Interviewer: The target is sulfur reduction protein DsrE.

Target sequence: MVSEGGNIVAKKFLFVVNNGPEDPNRATVPFLTAKALIEKGQEVAIWLYNNSVYLVKENAYQYVQAPGLPPLEDLLLFCCDTHKMPVYIGVSCAVGRGLVDLQHKPLVTFSYGELKSPPDLAQLMMEADDVVGF

Starting minibinder: MTREERKLEFLRIKVEARRAVRKALKAAFEELREANGGELSLKTQHELGDFAIEIMRRFNKALDAAYERRERERERQ

Predicted starting complex, target first:
């Protein structure tokens, strides 16, 4: 049963996202889920690691289109441009993929997100009400 | 150009055209946000977000329809 009438205390969700453009469904679902939670008045932040670091790279995210799902680009517009959802980019994963150099300077354009390190992830996990893996 | 080459070129053009619309929407949202002291209400953010997605969806459909029309005209040559 859907709760009616009462105040729902906003929860802080941290989504830890693993999959990139090579798996469009798994890349897209976390952002679709984030949009749904935001619409329910919840707070969402997204941590990108492994191949998902490409999901905010200019000229990569525009091509992520899973059959039957909205384009990733549209979900980023909703979540990040209109709602300012935080997105964090695992810096080690970005370095390992040649997107960031050893001095943590971007070698590509990230249209969204901030570079962050493992201590930042640990702190975010401690602050979140729920941590969900994708 | 082959059919495959034309489709790949259309996809590239579509991405560029959608980027232009997205950029305009972002600029408008930021201008409105700034005019309201740096914040928009959640209700306003939801309404603008849904509107933006609908614009992108309608634009995408129009681009696809135009491309398909042109391909049909080529086949009737």
């Amino acid at each position: 049963m859907v709760s009616e009438g009462g105040n729902i205390v906003a929860k802080k969700f941290l989504f830890v996202v693993n999959n990139g453009p090579e798996d469009p469904n798994r890349a897209t679902v976390p952002f679709l889920t984030a949009k749904a939670l935001i619409e329910k008045g919840q707070e969402v932040a997204i941590w990108l690691y492994n191949n998902s670091v490409y999901l905010v790279k200019e000229n990569a995210y525009q091509y992520v289109q899973a059959p039957g799902l909205p384009p990733l680009e549209d979900l980023l517009l909703f979540c990040c441009d209109t709602h300012k959802m935080p997105v964090y980019i695992g810096v080690s994963c970005a370095v390992g993929r040649g997107l960031v150099d050893l001095q943590h300077k971007p070698l590509v354009t990230f249209s969204y997100g901030e570079l962050k390190s493992p201590p930042d992830l640990a702190q975010l996990m401690m602050e979140a009400d729920d941590v969900v893996g994708f | 150009m082959t059919r495959e080459e034309r489709k790949l070129e259309f996809l590239r053009i579509k991405v560029e055209a959608r980027r232009a619309v997205r950029k305009a929407l972002k600029a408008a949202f930021e201008e409105l946000r700034e005019a309201n002291g740096g914040e928009l209400s959640l209700k306003t953010q939801h309404e603008l977000g849904d509107f933006a997605i609908e614009i992108m969806r309608r634009f995408n459909k129009a681009l696809d329809a135009a491309y398909e029309r042109r391909e049909r005209e080529r086949e009737r040559q």

All structures and binding outcomes here are predictions from modeled complexes, not measurements.

How does the binder mutation H46N alter the interaction?

Designer: The predicted interaction is enhanced, and H46N becomes the current lead. On binder helix 2, histidine lies against target I38, E39 and H83. Asparagine gives up I38 but keeps the hydrogen bond to H83 and adds one to the E39 backbone, so a compact amide seems to fit well. Binder R22 also shifts from target E58 and Y61 toward D81 and Y112, which may contribute.

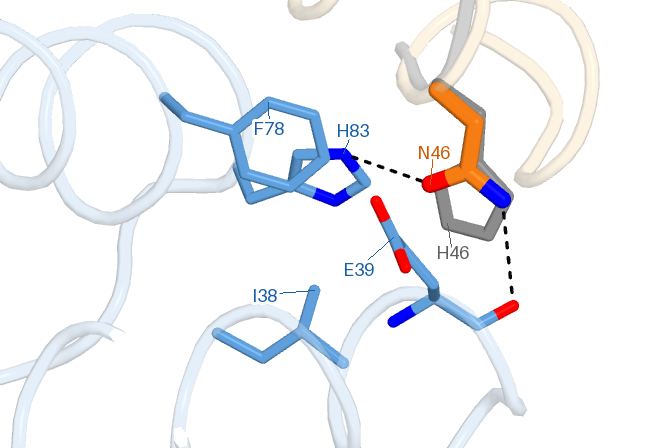
H46N with target I38, E39, F78 and H83, showing the old side chain in gray, the new in orange and target residues in blue. Dashes in these pictures mark polar contacts in a single prediction; some don't hold up in repeat predictions, and the text doesn't count them.

Interviewer: In what direction, if any, does R18N move binding?

Designer: Sharply downward, in the prediction. On binder helix 1, R18 forms salt bridges with target E73 and D74. Asparagine only grazes E73, probably lacking both the reach and the charge for this acidic patch. Binder R19 and R22 lose polar contacts too.

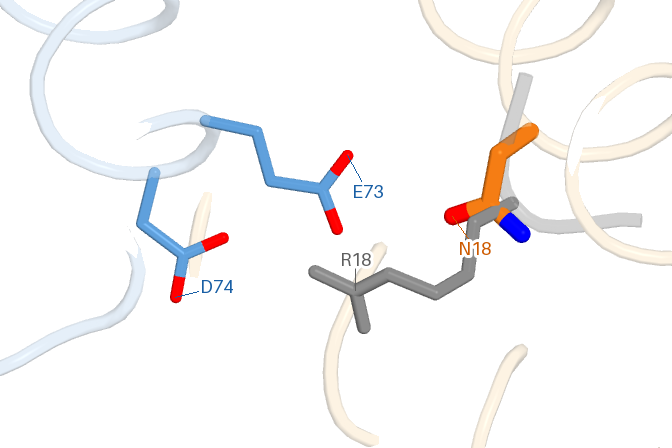
R18N with target E73 and D74.

Interviewer: Does R22Q impair binding?

Designer: No, predicted binding is about the same, so we keep R22. Glutamine at this helix 1 position gives up salt bridges to target E73 and D81, but still rests against E73 and L77 and hydrogen bonds to D74. Binder K26 takes over the bond to target Y112, which may compensate.

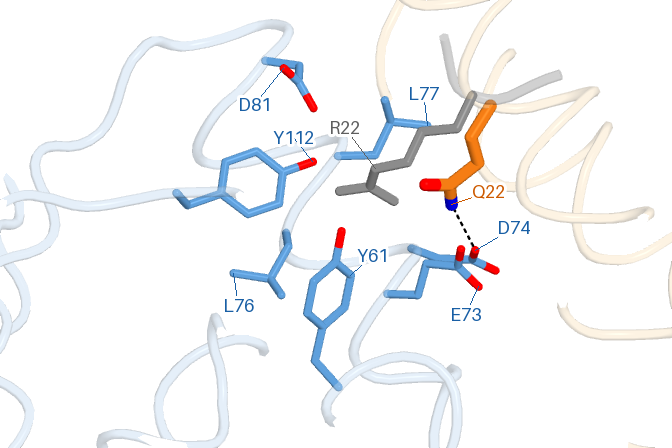
R22Q with target E73, D74, L77, D81 and Y112.

Interviewer: What does R18N+E30D do to the interaction?

Designer: The modeled interaction is diminished. Both helix 1 positions lose their salt bridges, 18 with target E73 and D74, and 30 with target K84. Aspartate keeps the charge but may be too short. R18N alone fares worse still, so this doesn't establish that E30D is harmful.

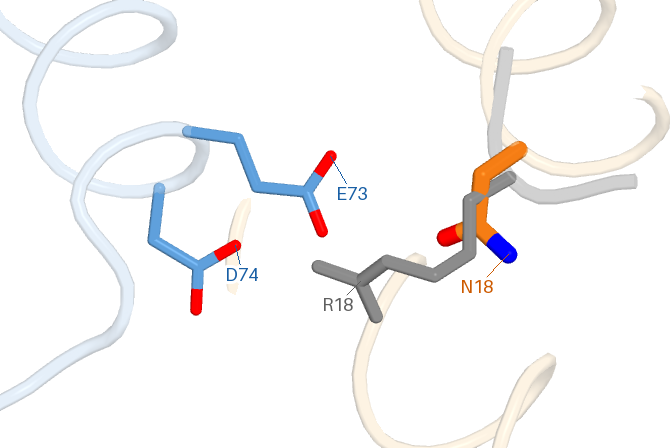
R18N with target E73 and D74.

Interviewer: Which way does E30N+L42M move binding?

Designer: Downward, as modeled. Neutral asparagine cannot keep the salt bridge to target K84. On binder helix 2, L42 sits against target loop residue G41, whereas methionine merely brushes I38 and H83. Either loss could be responsible.

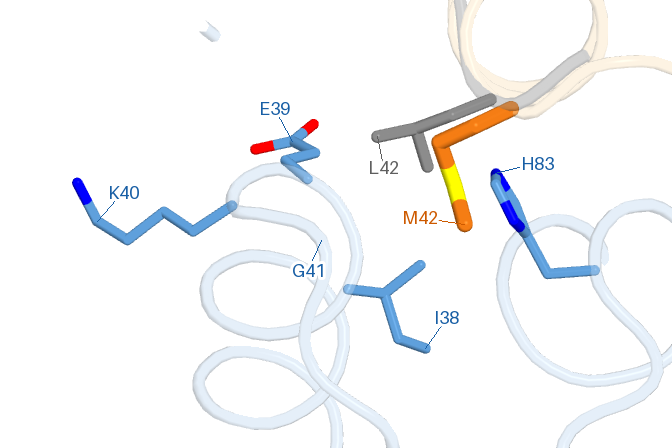
L42M with target I38, E39, G41 and H83.

Interviewer: Is binding impaired by R19Q+E30M?

Designer: Yes, it is predicted to weaken. On binder helix 1, R19 pairs with target E58 and hydrogen bonds to N59, while glutamine hardly reaches E58 or Q62. Methionine at 30 abandons target K84. Both mutations remove a charge pair, and I can't separate their effects.

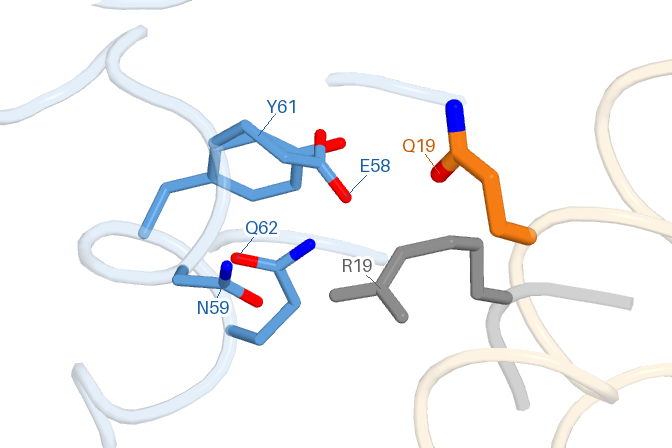
R19Q with target E58, N59 and Q62.

Interviewer: How does L11W alter the interaction?

Designer: It leaves the predicted interaction essentially unaltered. Early in binder helix 1, leucine skims target Y63, and tryptophan settles against it. Aromatic rings often pair well, but this added contact brings no clear benefit, so leucine stays.

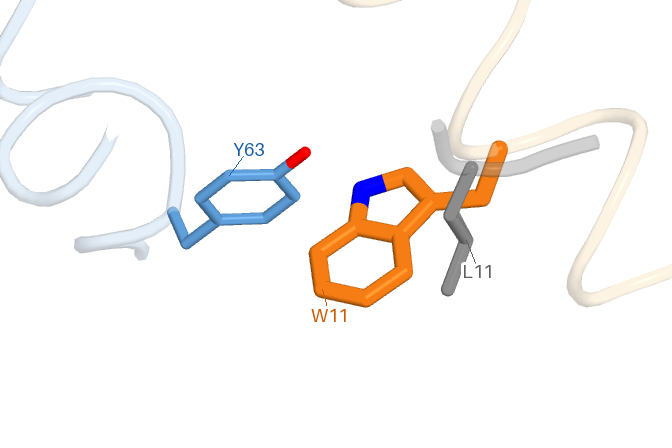
L11W with target Y63.

Interviewer: In what direction does V15S move binding?

Designer: Downward, by prediction. Valine on binder helix 1 nestles against target Q62 and Y63. Serine trades that for a hydrogen bond to target N59, which apparently doesn't repay the lost nonpolar packing.

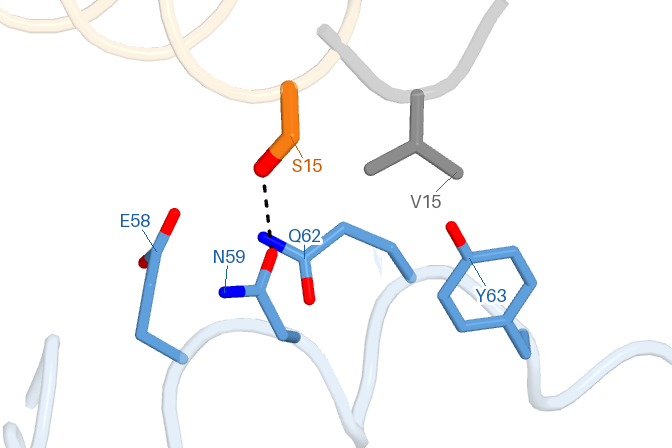
V15S with target N59, Q62 and Y63.

Interviewer: Does K26L+F29M impair binding?

Designer: No, modeled binding is left intact, and the current lead stands. Both sit on binder helix 1. Leucine keeps lysine's contact with target D81 and adds L77, while methionine has less contact with target T82 than phenylalanine does. The changes may offset each other, or both may matter little.

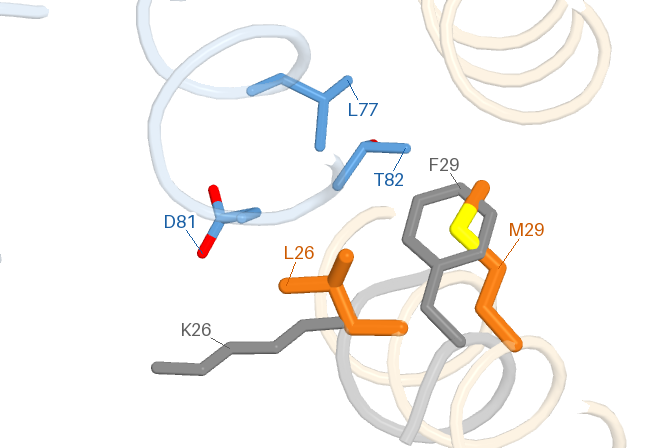
K26L+F29M with target L77, D81 and T82.

Interviewer: How does Q45K+D50S change the interaction?

Designer: The computed interaction is enhanced, and both helix 2 mutations join H46N in the current lead. Glutamine at 45 touches target H83, and the longer lysine covers T82 as well. Serine at 50 sacrifices a salt bridge to target K35 but removes a negative charge beside target E39. Added packing, relieved repulsion or both could explain the gain.

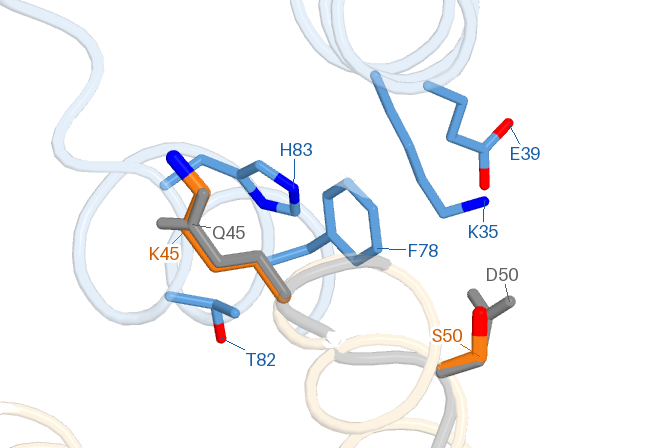
Q45K+D50S with target K35, E39, T82 and H83.

Interviewer: Where does K45Q+N46F take binding?

Designer: Far downward, in the model. Glutamine at 45 still contacts target T82 and H83. Phenylalanine at 46 lies against target I38, E39 and H83 but cannot make asparagine's side-chain hydrogen bonds, and binder L42 leaves target G41. I suspect the phenylalanine, though this mutant doesn't isolate it.

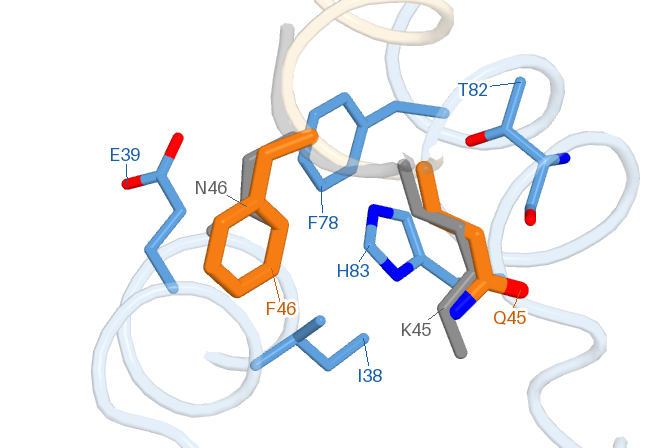
K45Q+N46F with target I38, E39, T82 and H83.

Interviewer: Does K61E impair binding?

Designer: No, predicted binding holds level, and K61 stays. Neither residue at this helix 2 position makes lasting contact with the target, which probably explains why reversing the charge matters so little.

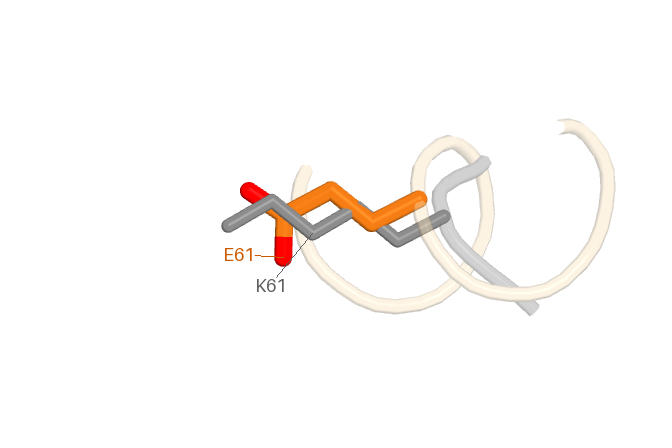
K61E, with no target residue close enough to draw.

Interviewer: What does N46S+G49F do to the interaction?

Designer: The predicted interaction is greatly diminished, and no reliable bound arrangement emerges, so the new contacts are unknown. In the current lead, N46 bonds to target E39 and H83, and G49, a turn along helix 2, lies near target F78 and T82. Serine may be too short for those bonds, and phenylalanine may not fit in glycine's space.

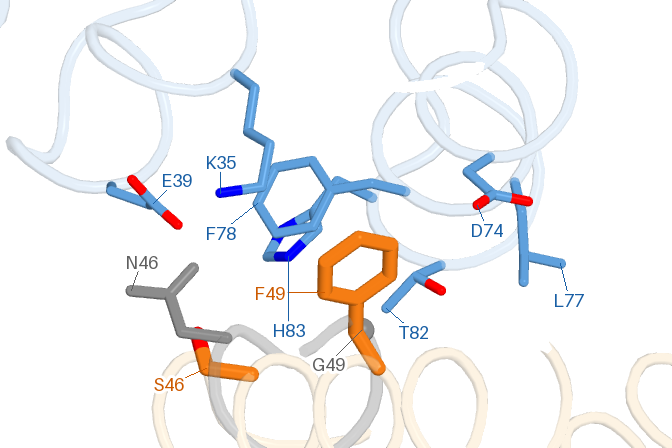
N46S+G49F with target E39, F78, T82 and H83.

Interviewer: In what direction, if any, does A28L+N60D move binding?

Designer: Predicted binding stays put, so neither is kept. Position 28 on helix 1 and position 60 on helix 2 have no stable target contact before or after. Elsewhere, binder R57 replaces R18 as a partner for target D74, with no net benefit.

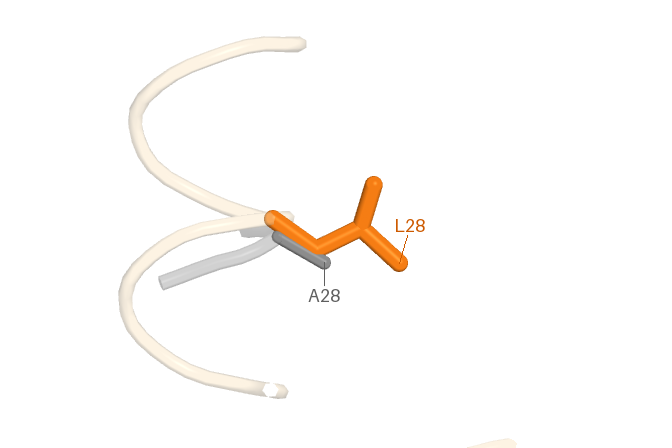
A28L, with no target residue close enough to draw.

Interviewer: Does R19Y+L25F impair binding?

Designer: Yes, modeled binding is impaired. Tyrosine at 19 loses the salt bridge to target E58 and the hydrogen bond to N59. Further along helix 1, leucine and phenylalanine at 25 both just graze target L77. Losing arginine is the likelier cause, consistent with R19Q+E30M, although neither mutant changes it alone.

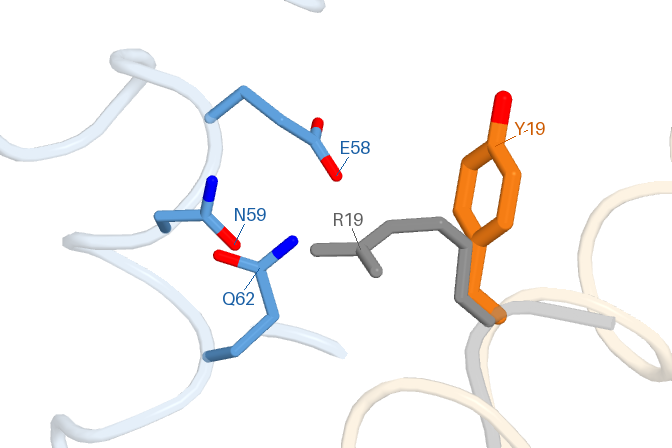
R19Y with target E58, N59 and Q62.

Interviewer: How does I53V alter the interaction?

Designer: The predicted interaction is much the same, and isoleucine stays. On binder helix 2 it contacts target K35, D74 and F78, while the smaller valine retains only D74. The lost contacts seem to contribute little.

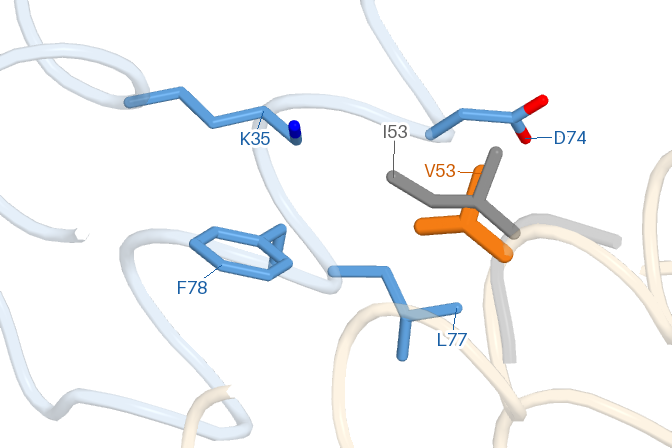
I53V with target K35, D74 and F78.

Interviewer: Which way does R22D+A52Q move binding?

Designer: Steeply downward, as computed. Aspartate at 22 loses the salt bridges to target E73 and D81 and brings negative charge near them. Since glutamine is tolerated there, repulsion or short reach is more plausible than loss of positive charge alone. On helix 2, Q52 keeps alanine's contact with target L77 and bonds to T82, but its bulk could also cost something.

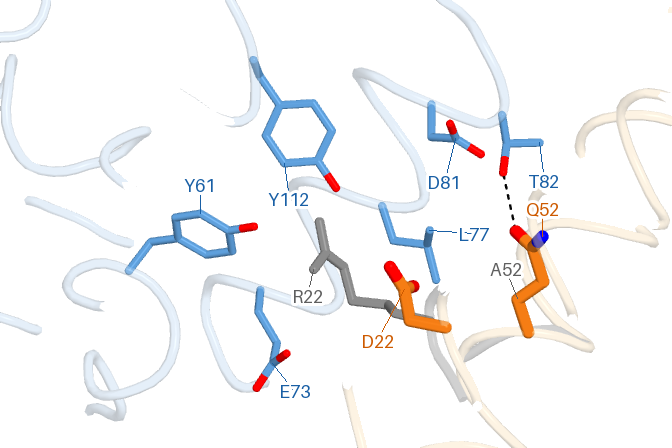
R22D+A52Q with target E73, L77, D81 and T82.

Interviewer: Does F29I impair binding?

Designer: No, it improves predicted binding and joins the current lead. Both side chains on binder helix 1 rest against target T82. The smaller, branched isoleucine may fit more comfortably, but the contacts don't explain the gain.

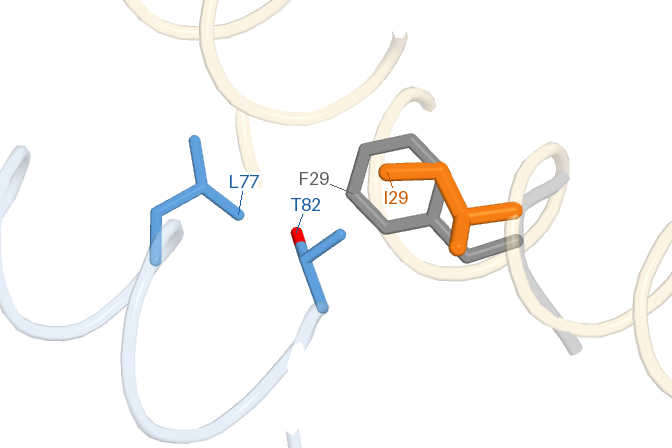
F29I with target L77 and T82.

Interviewer: Which design comes out best overall?

Designer: The one carrying F29I+Q45K+H46N+D50S. It is predicted to bind far better than the starting design, with a confidently modeled interface.

Final sequence: MTREERKLEFLRIKVEARRAVRKALKAAIEELREANGGELSLKTKNELGSFAIEIMRRFNKALDAAYERRERERERQ

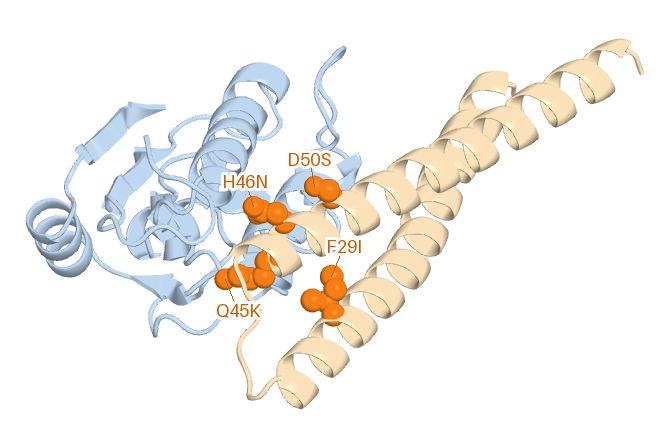
The final complex, with the target in pale blue, the binder in pale orange and side chains that differ from the start as orange spheres.

Interviewer: What does this target want from a binder?

Designer: On binder helix 1, the predictions favor long, positive side chains facing the target's acids, most clearly R18 at E73 and D74, and probably R19 at E58. Position 22 accepts arginine or glutamine. They also favor nonpolar V15 against target Q62 and Y63, isoleucine at 29 against T82 and, less certainly, E30 opposite K84.

On helix 2, they favor asparagine at 46, bonding to target H83 and the E39 backbone, with K45 over T82 and H83 combined with neutral S50 near E39.

They argue against short polar residues at 15 and 18. On the evidence of paired mutations only, they also discourage removing R19, placing an acid at 22, or putting phenylalanine at 46 or 49. Extra bulk at 11 and changes at noncontacting positions offer no predicted gain.